The target was a DUF5626 domain-containing protein from Lactobacillaceae.

Target sequence: MKTKRIIATALLTAGLGLSAISTNANALSWHKGTPRVLRGYWDNNKAKDELQISSKLIYVIPYGGASVSPVKSIKYRYVGYHTYQYKQGLYTGKIKLSTNHHYVKFQGISGLFAKK

Starting minibinder sequence: SEYEEARKVAQEKLKEIIENLKKVKEAKAAGDAVKEEKYKEKLSLAMFQYDYALPKMERALLQ

The predicted pose of the binder on its target:
């Protein structure tokens, strides 16, 4: 089966050659790893995804899927309004935490992830 | 269907990748660092959403 090969590789994204972007010094400084408050396992039944956030990675796992993301350096920064921006490999995005810490909105995926 | 919805997303995001890559190159050539950063972020999100759609298509085919 080719399932793992499809999940592990996006040839178009590798060919685009993204470089790191210098940000304005006024931006909050980046921190290695992930925000401690976001770490854990989260579930989004609507999108049929799980979200795993550990000290060193953010991983979106489709239901019934078994994929392995390469370990890559990850960094984050707080950008206000309970929102964190992350950079992991070629990806960047925002994760907004609810005030009760039970839900996150992951940019680019519909619905909310609920803390497991 | 779940497959058709995921395929539509992949097609839309591929188009967005191409458009935003063009805009990054234009902003860089114009020396507009604010727009360059804006479009690099949009490009990176579109790349994530494209890659995210592929396993959804595969999952739908295996059902």

All structures and changes in binding described here were predicted, not measured.

## Variant 1: L21M/L45I

Predicted affinity for L21M/L45I declined from the starting design, which was kept. Binder L45 had rested against target Q107, while L21, on the first helix, had no lasting partner. The variant could not be placed reliably. Isoleucine's branch near the backbone may have fitted poorly, but either substitution could have been responsible.

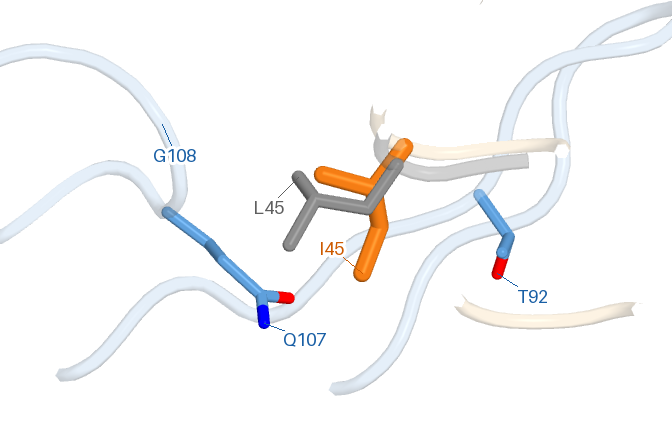
L45I near target T92, Q107 and G108, with the old side chain gray, the new one orange and target residues blue. Each close-up shows one of several predicted models, with close polar atoms joined by dashes; some don't hold up in repeat predictions, and the text doesn't count them.

## Variant 2: R59L/L62A

The verdict on R59L/L62A was improved predicted binding, and both were carried forward. Binder R59 had hydrogen-bonded to the backbone of target K48. In a shifted pose, leucine lay against target P62, G64 and G65, an uncharged patch that plausibly suited a nonpolar side chain. Binder position 62 made no consistent contact before or after.

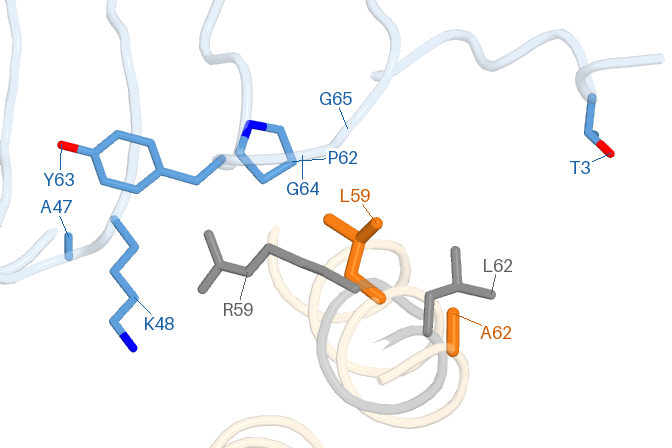
R59L/L62A with target K48, P62, G64 and G65.

## Variant 3: K40N/E41H

K40N/E41H probably left the binder holding far less tightly, by prediction, and was dropped. Binder K40 had grazed target S22 and T23, and E41 had leaned on target T92. These modest contacts did not readily explain why the variant had no dependable pose.

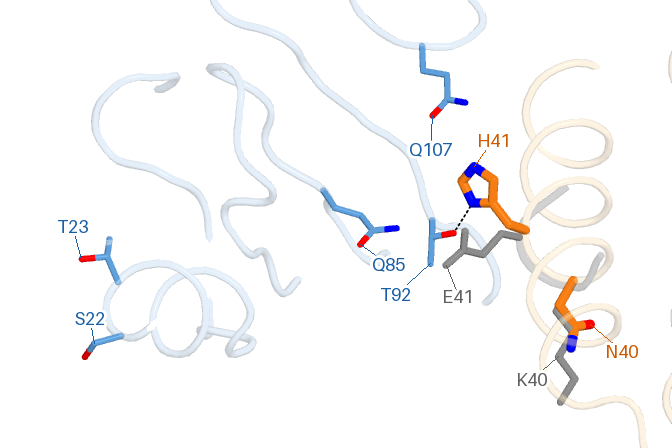
K40N/E41H with target S22, T23, Q85 and T92.

## Variant 4: P55A

Checked in silico, P55A looked like an upgrade and was kept. Proline had lain against target R5, whereas alanine only brushed target P62. As the pose moved, binder E41 gained a salt bridge to target R77 and F48 reached target V60, although contacts with target L18 and I21 were lost. Removing proline may have let the second helix settle more regularly.

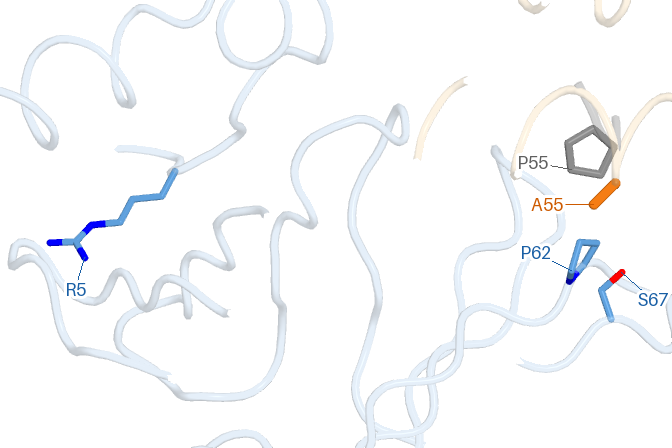
P55A with target R5, P62 and S67.

## Variant 5: E41Q/K56Y

Predicted affinity for E41Q/K56Y fell far below the best design so far, and no trustworthy pose emerged. Binder E41 had paired with target R77. Binder K56 had paired with target D49 while hydrogen-bonding to the backbone of target A47 and K48. Neutral replacements could not form these salt bridges, a likely cause.

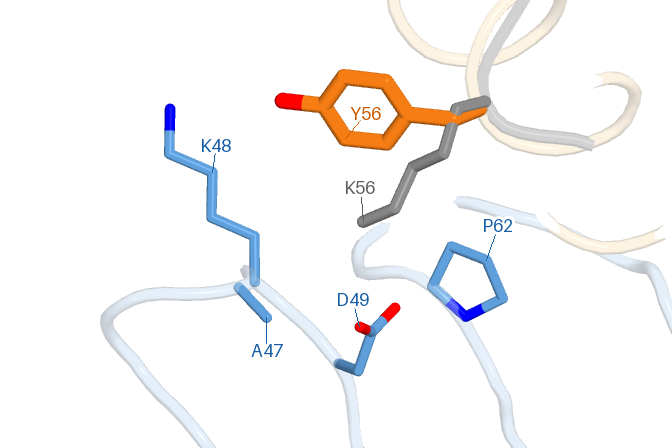
K56Y laid onto the earlier pose, with target A47, K48, D49 and P62.

## Variant 6: E2N/F48Y

The computed verdict on E2N/F48Y was greatly reduced binding, with the binder's placement uncertain. Binder F48 had nestled among target V60, Y91, F106 and I109, where an added hydroxyl could be costly to bury. However, E2N also removed the charge that had paired with target K48.

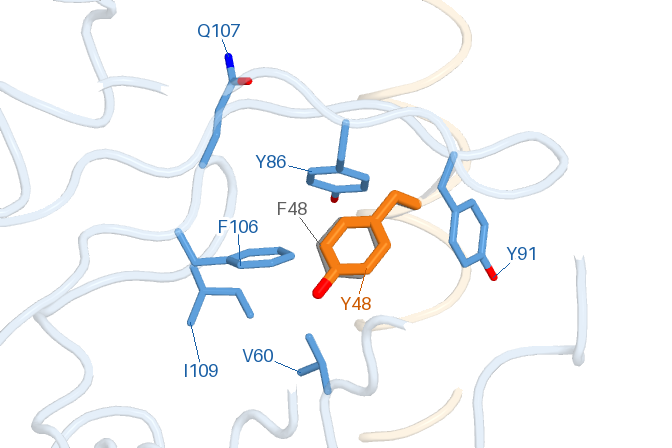
F48Y laid onto the earlier pose, with target V60, Y91, F106 and I109.

## Variant 7: S44L/Y52W

S44L/Y52W was expected to leave the binder much more weakly attached. Leucine gave up serine's hydrogen bond to the backbone of target L90. Tryptophan still hydrogen-bonded to target D49 and touched I109, but lost tyrosine's packing against target D49 and V60. The pose shifted, perhaps to accommodate the added bulk.

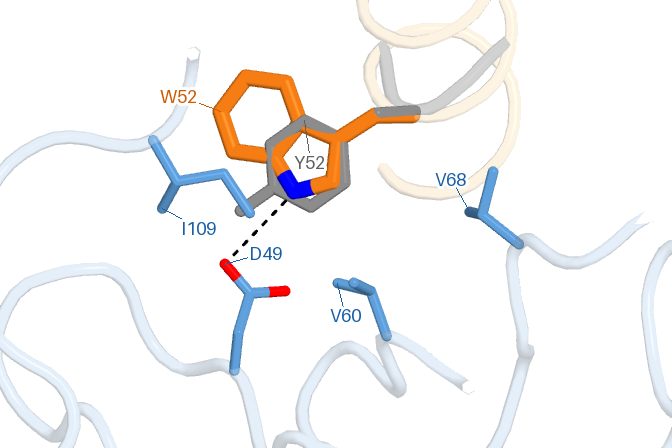
Y52W with target D49, V60 and I109, the old binder laid onto the new pose.

## Variant 8: K56R

In silico, K56R looked like a downgrade. Arginine kept the salt bridge to target D49 and the bond to the K48 backbone, but the pose moved and the bond to target A47 disappeared. Charge alone seemed insufficient, and lysine's compact tip may have fitted this loop better.

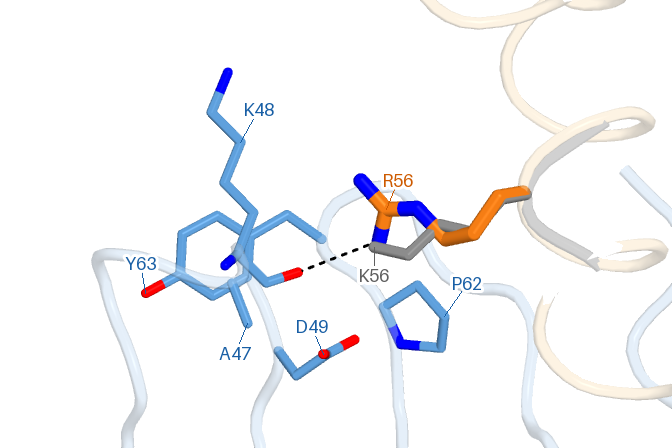
K56R with target A47, K48 and D49, the old binder laid onto the new pose.

## Variant 9: F48H/A55R

Modelled affinity for F48H/A55R declined from the best design so far. Histidine hydrogen-bonded to target Y86, and arginine to the backbone of target V60. Yet in the altered pose, binder position 48 lost target V60 and I109, and binder D51 lost its bond to target Y91. The new polar contacts apparently did not repay those losses.

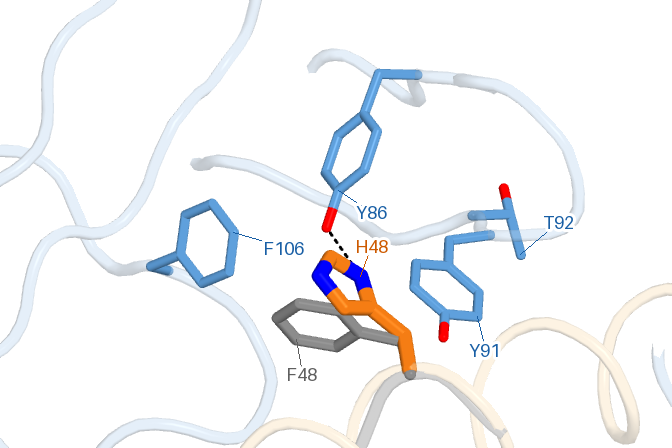
F48H with target Y86, Y91 and F106, the old binder laid onto the new pose.

## Variant 10: S44T/K56S

The verdict on S44T/K56S was much weaker predicted binding, without a credible pose. Serine, short and neutral, was unlikely to replace lysine's bonds to target A47, K48 and D49. Threonine retained a hydroxyl, but its extra methyl might have disturbed the bond to the backbone of target L90.

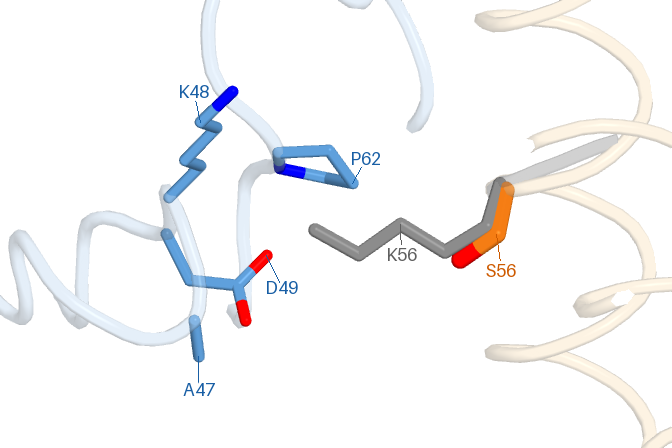
K56S laid onto the earlier pose, with target A47, K48 and D49.

## Variant 11: E16K/M47I

E16K/M47I probably tightened binding, according to the prediction, and both were carried forward. Binder M47 had touched target L90, while isoleucine also reached target L12 and Y91. Binder F48 gained target V68 as well. Broader nonpolar packing was a plausible explanation, though E16K, which had no regular target partner, was never tested alone.

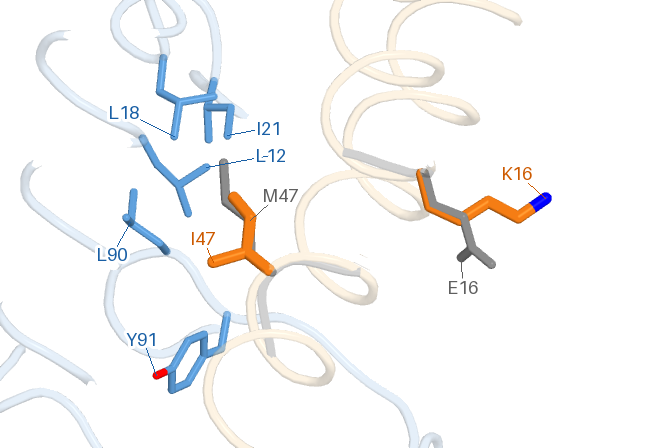
E16K/M47I with target L12, L90 and Y91, the old binder laid onto the new pose.

## Variant 12: E37K/K56P

Checked computationally, E37K/K56P looked like a severe downgrade, and its position on the target was unresolved. Binder E37 had only skimmed target T23 and N24. Proline was the stronger suspect, since it removed the charge facing target D49 and could also distort the helix.

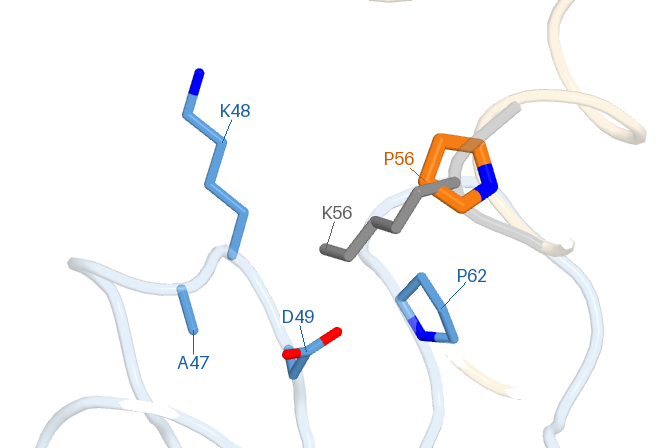
K56P laid onto the earlier pose, with target A47, K48 and D49.

## Variant 13: I18R/E36Y

Predicted affinity for I18R/E36Y stayed about level with the best design so far, and neither was kept. Binder position 18 remained without a stable contact, and Y36 just reached target S22. Binder K40 came near the similarly charged target K87, with no evident net cost.

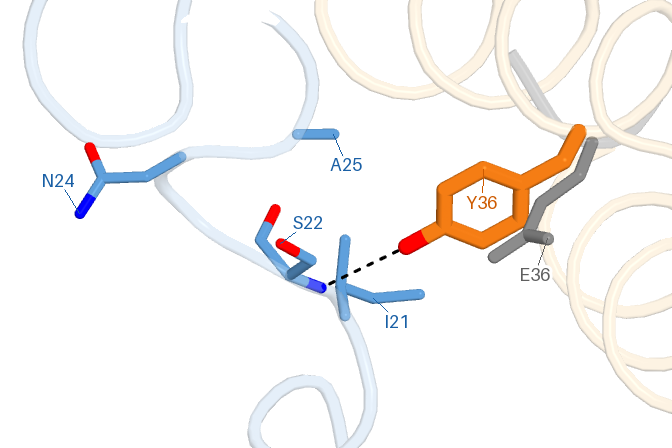
E36Y with target I21, S22 and N24.

## Variant 14: S44M/Q49L

The verdict on S44M/Q49L was improved modelled binding, and both were retained. Each surrendered a hydrogen bond to the target backbone. Methionine spread across target T23, K87, L90, Y91 and T92, while leucine stayed against target G108. Binder E37 and E58 gained salt bridges to target K87 and R5, respectively, and binder D51 bonded to target T9. Flexible methionine may have fitted where branched leucine and threonine had not, but each was tested with a different second substitution.

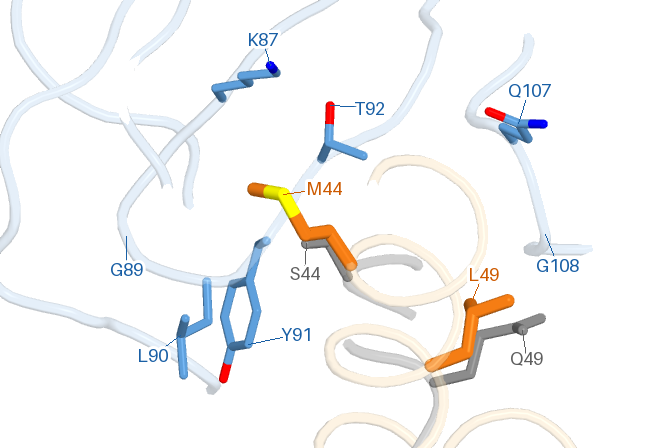
S44M/Q49L with target K87, L90, Y91, T92 and G108.

## Variant 15: K40Q/E58V

K40Q/E58V was predicted to leave binding about as tight, and was not adopted. Binder position 40 lost target I21 and S22, and position 58 lost its salt bridge to target R5. The binder's salt bridge to target K87 and bond to T9 also went. New packing of binder L59 against target P62 and A66 may have compensated.

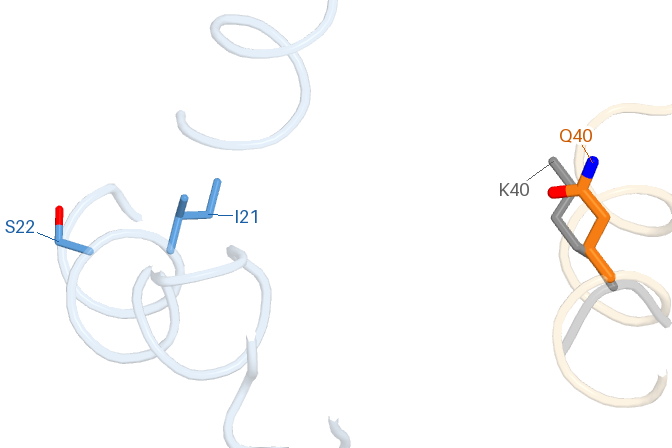
K40Q with target I21 and S22.

## Variant 16: I18V/D51Y

In silico, I18V/D51Y looked like a major downgrade. Binder D51 had hydrogen-bonded to target T9 and Y91, but the much larger tyrosine lay against target T13 instead. That loss seemed the likelier cause, since I18V removed only a glancing contact with target L16.

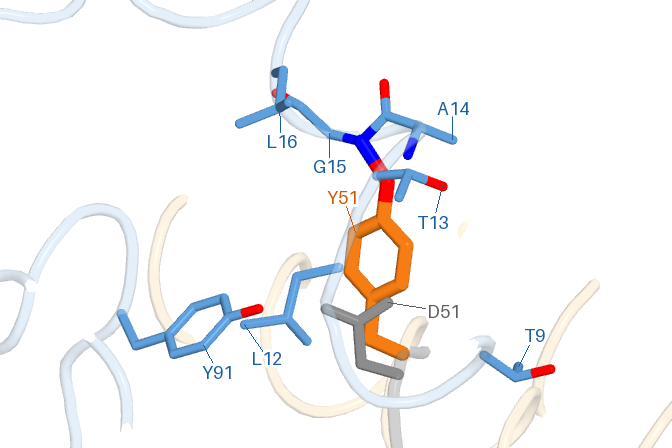
D51Y with target T9, T13 and Y91.

## Variant 17: Y50M

Computed affinity for Y50M showed no real departure from the best design so far, which stood. Tyrosine had lacked a persistent partner, and methionine only grazed target T9 and L12. Extra binder contacts with target L18, I21 and P62 brought no clear benefit.

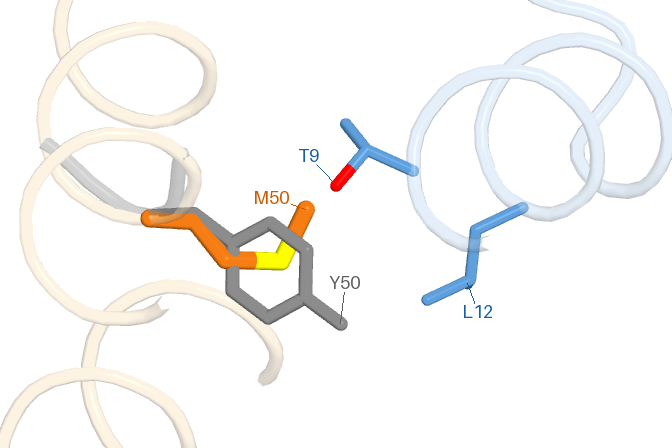
Y50M with target T9 and L12.

## Variant 18: K56I/E58L

The verdict on K56I/E58L was sharply reduced predicted binding, with no reliable placement. The nonpolar replacements could not sustain the salt bridges to target D49 and R5. Because losing binder E58 had been tolerated in K40Q/E58V, the loss of K56 probably mattered more.

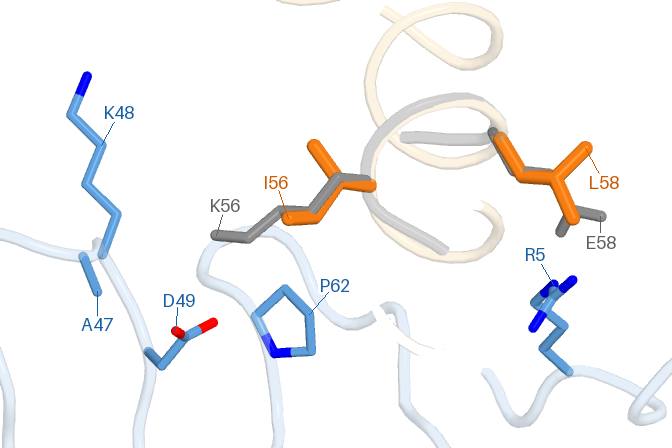
K56I/E58L laid onto the earlier pose, with target R5, A47, K48 and D49.

## The final design

The best design carried E16K/S44M/M47I/Q49L/P55A/R59L/L62A. It was predicted to bind far better than the start, through a confidently modelled interface.

Final sequence: SEYEEARKVAQEKLKKIIENLKKVKEAKAAGDAVKEEKYKEKLMLAIFLYDYALAKMELALAQ

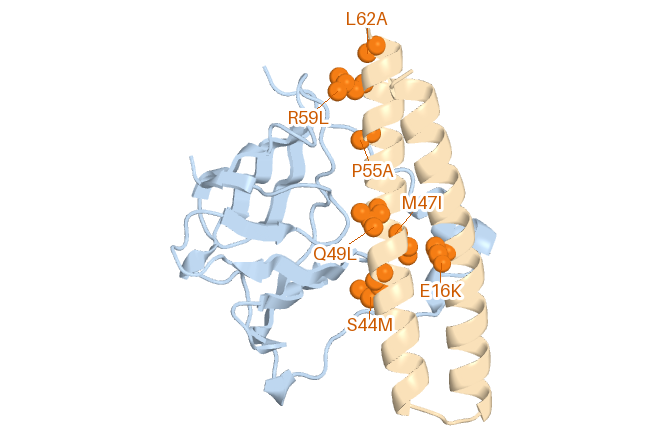
The final complex, with the target pale blue, the binder pale orange and side chains that differ from the start as orange spheres.

The predictions favored an interface carried by the binder's second helix, with a nonpolar center. Phenylalanine at 48 met target V60, Y91 and F106, while flexible methionine at 44 and isoleucine at 47 covered target L90 and Y91. Alanine was preferred to proline at 55, and leucines at 49 and 59, each introduced as part of a pair, lay against target glycines.

Around that center, the predictions favored specific polar partners: lysine at 56 for target A47, K48 and D49, tyrosine at 52 for target D49, aspartate at 51 for target T9 and Y91, and glutamate at 41 for target R77 and Q85. They argued against replacing binder K56, even with arginine. On the less direct evidence of paired substitutions, they also disfavored more polar rings at 48, bulkier residues at 51 or 52, and losing the negative charge at 41.